The target was a bacterial toxin of the RelE/ParE family, from a type II toxin-antitoxin system, with this sequence: MAYSVRIKRSAVKALGRIPKHDRVRIVDAIDGLAEHPHAGSSLKGGLRGLRRLRVGVYRVVYEVQDAALVILVVRVAHRGTVYRY

The starting binder was a nanobody of 123 residues: QLQLVESGGGLVQAGGSLRLSCTASGFSIVMGWFRQGPGKEREFVASIMTNRGTTNYADSVKGRFTISRDNAKNTLYLQMNSLKSEDTAVYYCAAATSWDKSGEITPSSFSDWGKGTRVTVSS

This is the structural model for those sequences.
């Protein structure tokens, strides 16, 4: 099954503020989720239903929408700020 | 709401060249060019992924058009060489916040659009 990737506008804006070399790695990792939707770890508690992918010091928070075949990236943040969710 | 502003359109003789520019108000992962000729549907021309510079071209422009991007200026370019009368159209800059690996590129894949710039190729 081929998943499409959708990135929330706020996460795209966050990517634009990340240095280019890190941004390239993060976008490559996000692109890989289309082939491996469950590569990240499941989140729990108030973030249940979401997954987290680690890319260096950054974290990609995303949802796998199996019925729609969509990977929805909801947040990209430095590991020190991702906890605010 | 990403703002996209095209420029560089004009009148050019067949066989000539023209370079289009599109300035974006912010970062986008996928950008591209579409065109709409008289009485026709908007069609894909070229796209570029900003992370690695991977490009795609419609068969009708392959080898003649080159898409590129200046990431520092958030500016997308389309270099159009060996222009034909069939290239006459309004050219639109577009940006996407989604993509899929199946490879079909349609206007519905793009969420933000410019107002267009007119290119007329005279014979």
């Amino acid at each position: 099954m081929a998943y499409s990737v959708r990135i929330k506008r706020s996460a795209v804006k966050a990517l634009g503020r990340i240095p280019k070399h890190d941004r390239v790695r993060i976008v490559d990792a996000i692109d890989g989720l289309a082939e491996h939707p469950h590569a990240g770890s499941s989140l729990k508690g108030g973030l249940r239903g979401l997954r987290r992918l680690r890319v260096g010091v950054y974290r990609v928070v995303y949802e796998v929408q199996d019925a729609a075949l969509v990977i929805l990236v909801v947040r990209v943040a430095h590991r020190g700020t991702v906890y605010r969710y | 709401q990403l703002q996209l502003v095209e420029s560089g359109g004009g009148l050019v003789q067949a066989g000539g060249s023209l370079r289009l520019s599109c300035t974006a108000s912010g970062f986008s992962i996928v950008m591209g060019w579409f065109r709409q000729g008289p009485g026709k549907e908007r069609e894909f021309v070229a796209s570029i992924m900003t992370n690695r510079g991977t490009t795609n071209y419609a068969d009708s422009v392959k080898g003649r058009f080159t898409i590129s991007r200046d990431n520092a200026k958030n500016t997308l370019y389309l270099q159009m060489n060996s222009l034909k009368s069939e290239d006459t159209a309004v050219y639109y800059c577009a940006a996407a916040t989604s993509w899929d690996k199946s490879g079909e590129i349609t206007p519905s894949s793009f969420s933000d659009w410019g107002k267009g710039t007119r290119v007329t190729v005279s014979s």

The site combined a strand and a helical surface. Target residues Ser4 to Ile7 formed the strand, while the helices presented hydrophobic side chains, including Val12, Leu15, Val24 and Val27, alongside basic Arg9 and Arg23 and an acidic row of Asp28, Asp31 and Glu35. The binder's Thr97 and Trp99 made backbone hydrogen bonds to the strand, its Phe27 lay against the helices, and its Arg52 and Lys101 paired with the acidic row.

Numbering is sequential along each chain and follows no antibody scheme. All structures and binding outcomes here were computed, and none was measured. Each variant was built on the best design so far, the baseline, and compared with it.

Once aspartate 112 was mutated to glutamine, the binder was predicted to grip the target more loosely than the baseline did. Asp112 had formed a salt bridge with the target's Arg9. Glutamine can hydrogen bond but carries no charge, so losing that pairing was the likely cost, although the variant could not be placed reliably on the target. The starting design remained the baseline.

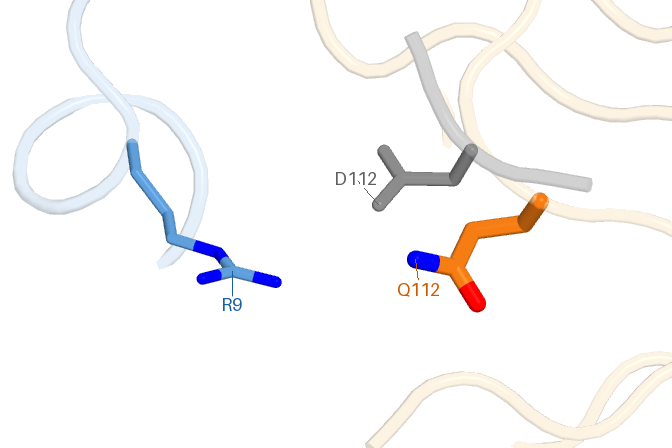
Aspartate 112 to glutamine beside target Arg9, with the old side chain in gray, the new one in orange and the target's residues in blue. These views use one predicted model apiece and draw its polar contacts as dashes; a bond that most other predictions lack is treated as absent in the text.

Mutating asparagine 51 to lysine made for a worse predicted binder. Asn51 had rested against the target's Val24 and Val27 while hydrogen bonding to Asp28. Lysine might in principle have paired with that aspartate, but no dependable model of the complex emerged. A short, neutral amide probably suited a spot so close to two valines better than a long, charged chain, and Asn51 stayed.

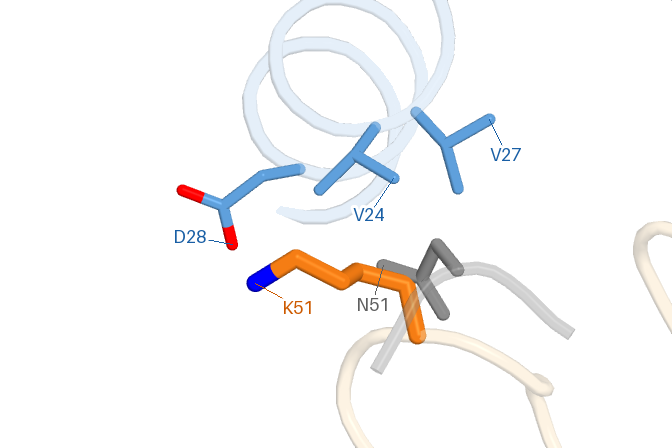
Asparagine 51 to lysine, shown with target Val24, Val27 and Asp28.

The binder was modified through three mutations together, phenylalanine 27 to valine, serine 28 to aspartate and serine 111 to valine, and its computed affinity fell. Phe27 had covered the target's Val12, Leu15, Gly16 and Arg23, whereas Ser28 and Ser111 had only grazed target Val12 and Arg9, respectively. That made the lost ring the main suspect, but the variant's binding mode was uncertain and the three effects could not be separated. None of the mutations was kept.

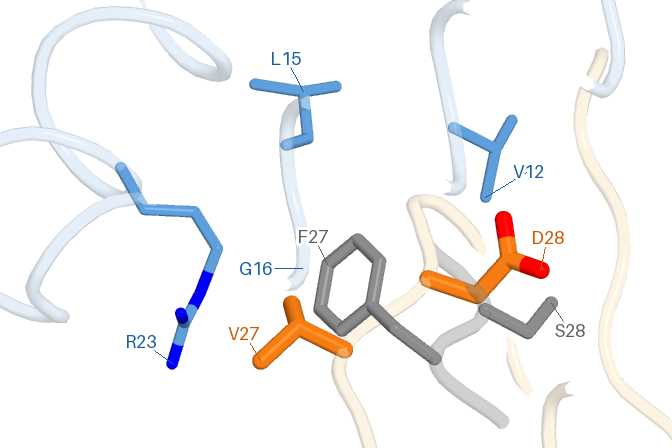
Phenylalanine 27 to valine and serine 28 to aspartate, with target Val12, Leu15, Gly16 and Arg23.

With isoleucine 29 changed to phenylalanine, affinity for the target was expected to decrease. Ile29 had made a hydrophobic contact with Ile7 on the target's strand. Phenylalanine preserved the nonpolar character, so the size or rigidity of its ring was the more plausible difficulty, though there was no trustworthy structure in which to check. The baseline did not change.

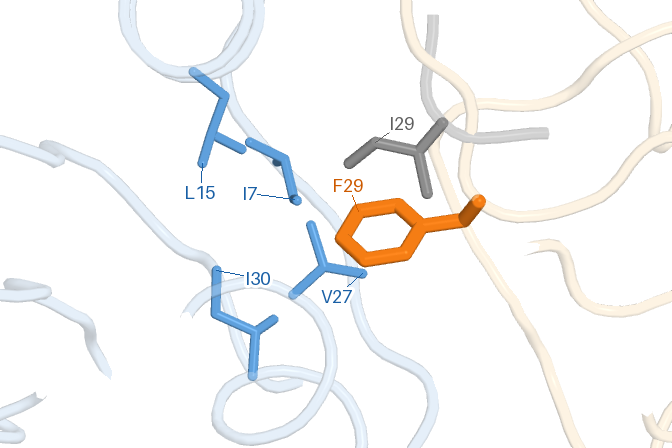
Isoleucine 29 to phenylalanine among target Ile7, Leu15, Val27 and Ile30.

Once isoleucine 29 went to leucine, threonine 50 to tryptophan and threonine 97 to leucine, the modelled binder held the target more tightly than the baseline did. Leu29 kept the contact with target Ile7 and added Val27. Thr50 had had no consistent partner, but Trp50 reached the target's Arg23, Val24 and Val27, a surface well suited to a broad indole ring. Leu97 preserved the backbone hydrogen bond to target Ile7, while its side-chain contact moved from Val12 to Arg9, whose aliphatic stem can accommodate a nonpolar neighbour.

Burying more hydrophobic surface was a reasonable explanation, although this variant alone could not apportion the credit. It became the baseline, with all three mutations.

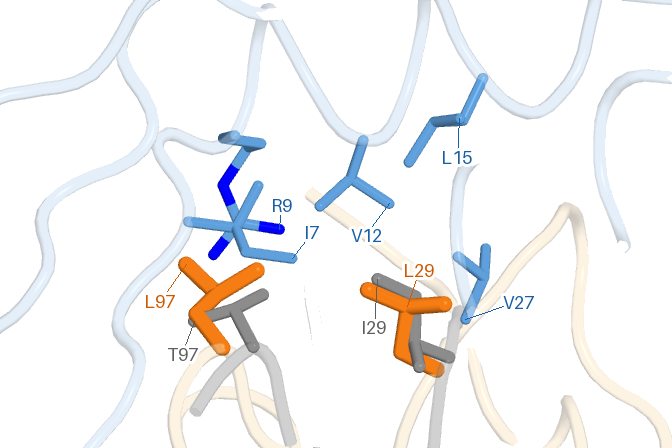
Threonine 97 to leucine and isoleucine 29 to leucine, with target Ile7, Arg9, Val12, Leu15 and Val27.

Changing leucine 97 to serine made for a far worse binder in the prediction. Leu97 had both hydrogen bonded to the backbone of target Ile7 and leaned against Arg9. Serine has the same backbone groups to offer, so the loss pointed to the missing hydrophobic side chain, though the variant's own contacts could not be established. Leucine was retained.

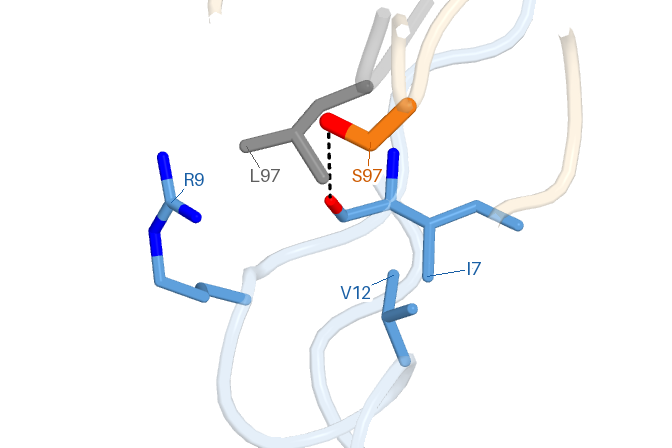
Leucine 97 to serine, shown with target Ile7, Arg9 and Val12.

Phenylalanine 27 to glutamate, leucine 97 to aspartate and serine 111 to glycine were introduced together, and predicted affinity fell steeply. No convincing arrangement of the complex was found. Two hydrophobic side chains had been exchanged for carboxylates, which are costly to bury: one had lain over the target's Val12 and Leu15, and the other against Arg9. These probably mattered more than Ser111, which had only brushed target Arg9, but the mutations were not separated here. All three were dropped.

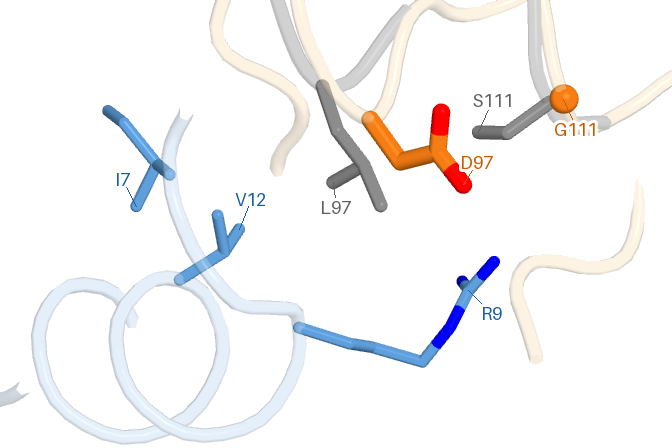
Leucine 97 to aspartate and serine 111 to glycine, laid onto the earlier design's pose, with target Ile7, Arg9 and Val12.

With serine 98 mutated to threonine, affinity was predicted to decrease. Both residues lay against the target's Arg6, so the contacts did not explain the difference. The extra methyl group may have been awkward between binder residues 97 and 99, both hydrogen bonded to the target's strand, but that was conjecture. Ser98 stayed.

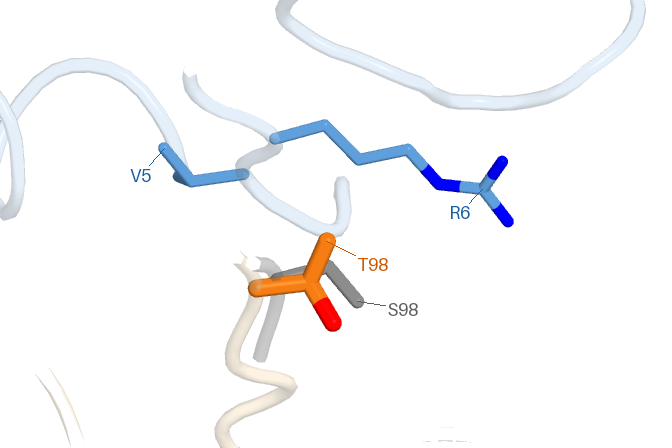
Serine 98 to threonine beside target Val5 and Arg6.

Once leucine 29 was returned to isoleucine, the binder was predicted to grip far more tightly than the baseline. Leu29 had touched the target's Ile7 and Val27, whereas Ile29 here touched only Val27, and the binder's Leu97 now lay against target Ile7 as well as Arg9. These small shifts did not account for so large a gain, and isoleucine's branching may simply have fitted the loop better.

This variant became the baseline. It differed from the start only by Trp50 and Leu97, so the earlier improvement evidently came from one or both of those, in spite of Leu29.

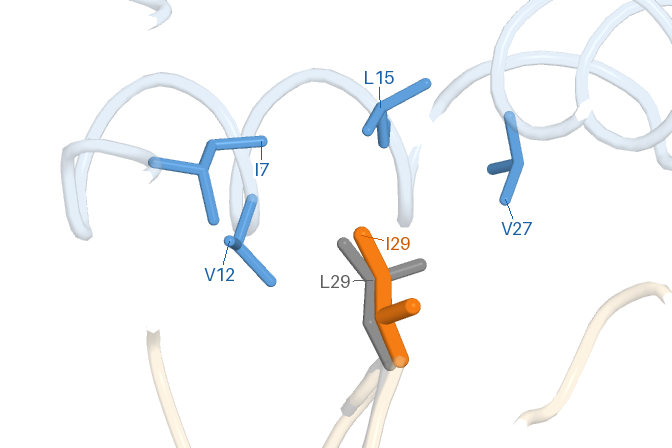
Leucine 29 to isoleucine among target Ile7, Val12, Leu15 and Val27.

Mutating leucine 97 to tryptophan made for a much worse computed binder. Leucine had fitted against the target's Ile7 and Arg9, and with tryptophan the binder could not be positioned with any certainty. Hydrophobicity alone was apparently insufficient. A residue tied to the target's strand by its backbone probably had little freedom to make room for an indole, and Leu97 was kept.

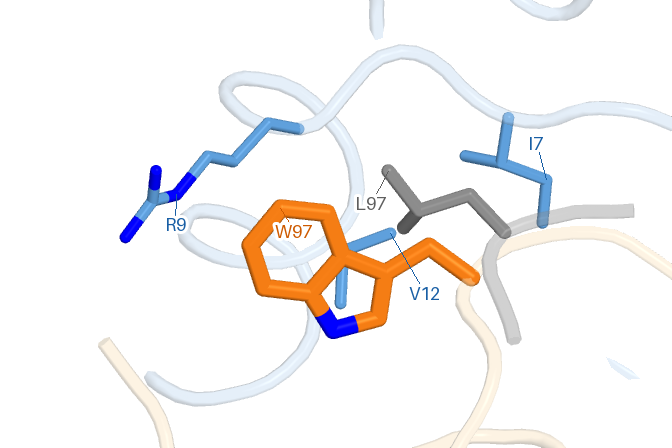
Leucine 97 to tryptophan, with target Ile7, Arg9 and Val12.

The binder was modified by serine 98 to phenylalanine, and its modelled affinity fell sharply. The ring kept serine's contact with target Arg6 and extended to Ser4. Elsewhere, binder Ile29 picked up target Ile7 and binder Leu97 picked up target Val12, so the contacts gave no reason for the loss. Taken with the threonine result, it suggested that position 98 preferred a small side chain, however much more a larger one could touch. The baseline stood.

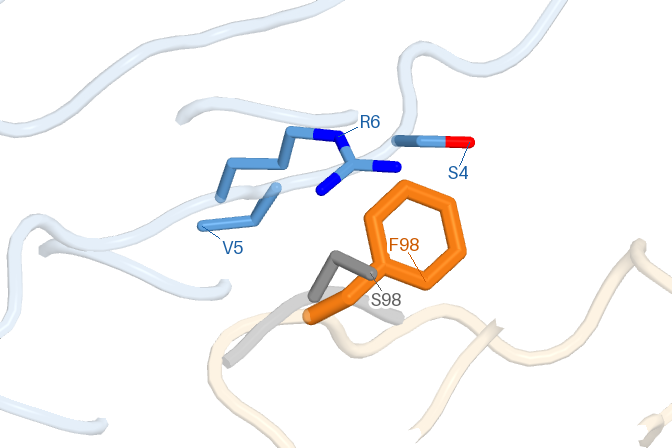
Serine 98 to phenylalanine along target Ser4, Val5 and Arg6.

With phenylalanine 27 changed to leucine, affinity was expected to decrease greatly. The ring had spanned the target's Val12, Leu15, Gly16 and Arg23, while the leucine variant gave no reliable complex. A glycine in a helix leaves a shallow hollow that a flat ring can cover, and a smaller, branched side chain probably covered it poorly. This agreed with the combined variants that had put valine or glutamate here, and Phe27 was retained.

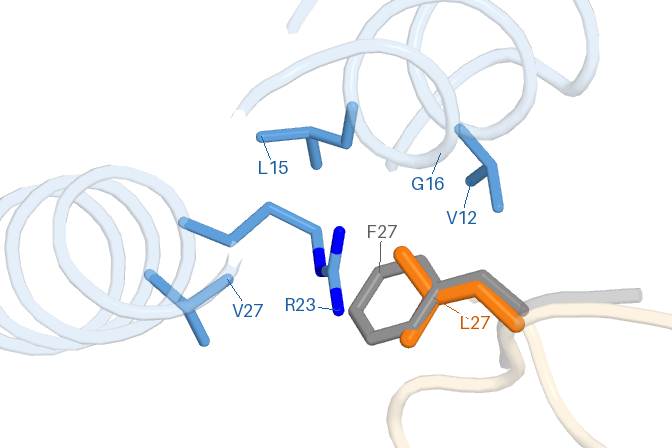
Phenylalanine 27 to leucine, with target Val12, Leu15, Gly16, Arg23 and Val27.

Once leucine 97 was mutated to aspartate on its own, the predicted grip was far looser than the baseline's. Asp97 kept the backbone hydrogen bond to target Ile7, formed a salt bridge with Arg9 and touched Val12. The binder's Ile29, Trp99 and Lys101 also gained packing against target Ile7, Asp31 and Ala34, respectively. What disappeared was leucine's packing against Ile7 and Arg9. The salt bridge presumably could not repay both that loss and the cost of stripping water from a carboxylate, and the mutation was discarded.

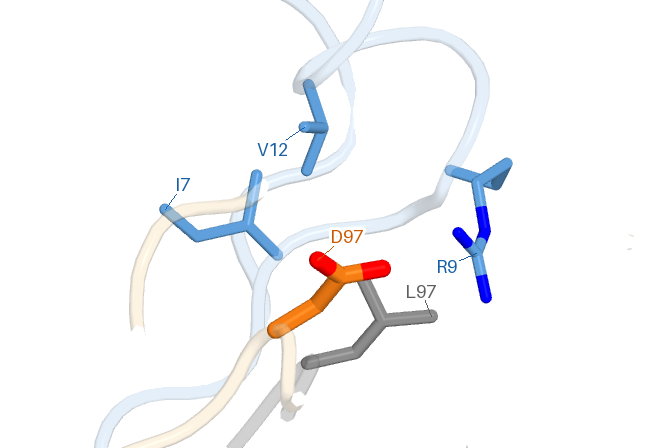
Leucine 97 to aspartate, with target Ile7, Arg9 and Val12.

Leucine 97 to serine, now on the baseline carrying Ile29, made for a far worse predicted binder. Leucine's contacts with target Ile7 and Arg9 gave way to a complex too uncertain to interpret. Serine had thus fared badly with either leucine or isoleucine at binder position 29, which suggested that the preference at 97 did not depend on that choice. Leu97 stayed.

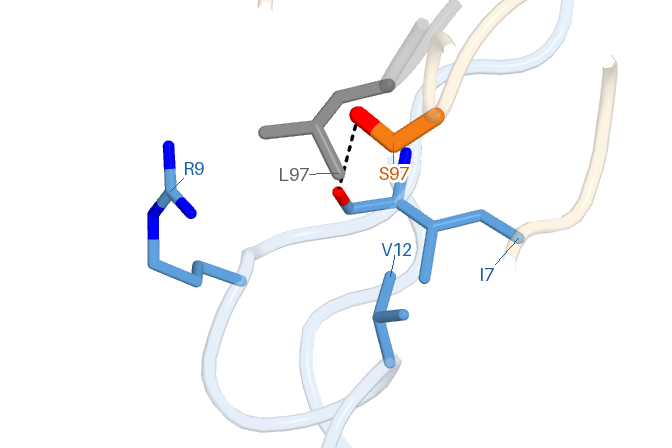
Leucine 97 to serine beside target Ile7, Arg9 and Val12.

The binder was modified through methionine 49 to arginine, leucine 97 to serine and aspartate 100 to arginine, and its computed affinity fell a long way. Met49 had scarcely reached target Asp31, whereas Arg49 formed a salt bridge with it. Arg100 lay against target Ser4, as Asp100 had. Ser97 retained the backbone hydrogen bond to target Ile7 but lost the packing against Ile7 and Arg9. Since that serine alone had caused a large predicted loss, it was the likeliest cause here, and the effects of the arginines could not be read. The baseline was unchanged.

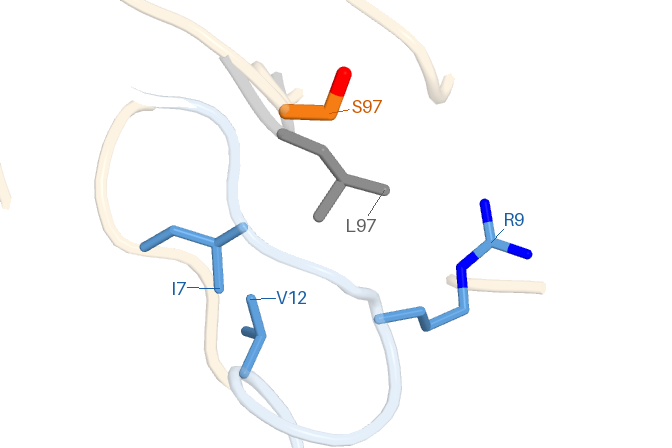
Leucine 97 to serine in the triple variant, with target Ile7, Arg9 and Val12.

With aspartate 100 to arginine as the only mutation, affinity was predicted to increase. The residue touched target Ser4 before and after, and the binder's Met49 now settled against target Asp31. Arg100 made no salt bridge, so its direct contacts explained little. Replacing a negative charge with a positive one next to binder Lys101 may have made the loop a better match for the target's Asp31 and Glu35. The mutation was kept, a reminder that an unfavourable combination can contain a useful change.

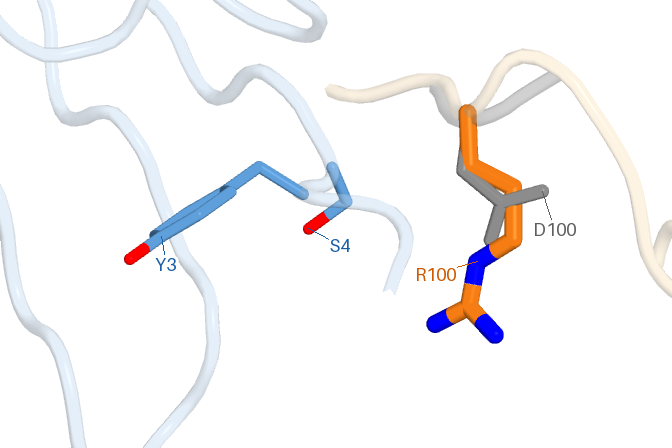
Aspartate 100 to arginine beside target Tyr3 and Ser4.

That variant was the best overall, with a confidently modelled interface and far better predicted binding than the start. It carried threonine 50 to tryptophan, threonine 97 to leucine and aspartate 100 to arginine: QLQLVESGGGLVQAGGSLRLSCTASGFSIVMGWFRQGPGKEREFVASIMWNRGTTNYADSVKGRFTISRDNAKNTLYLQMNSLKSEDTAVYYCAAALSWRKSGEITPSSFSDWGKGTRVTVSS

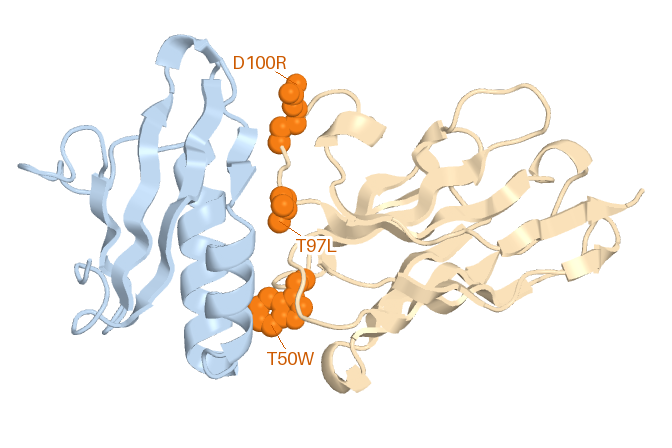
The whole final complex, with the target in pale blue, the binder in pale orange and the side chains that differ from the start as orange spheres.

Against this target, the predictions favored a binder that paired with the strand and covered the adjoining helices with well-fitted hydrophobic side chains. Along the strand, binder Leu97 and Trp99 made backbone hydrogen bonds to target Ile7 and Val5, with a small serine between them. Position 97 did best with a medium-sized aliphatic side chain. On the helices, the preferred binder had an aromatic ring at 27 over target Gly16, isoleucine at 29, and tryptophan at 50 across target Lys20, Arg23, Val24 and Val27, although Trp50 was never tested alone.

Around that core, the predictions favored complementary polar groups: binder Asn51 and Arg52 at target Asp28, Lys101 at target Asp31 and Glu35, Asp112 at target Arg9, and arginine over aspartate at 100. Arg52, Trp99 and Lys101 were never varied, so their roles rested on modelled contacts. The changes to avoid were removing the ring at 27 or the charge at 112, placing leucine or phenylalanine at 29 or lysine at 51, enlarging 98, and making 97 small and polar, acidic or very bulky, even when the substitution appeared to add contacts.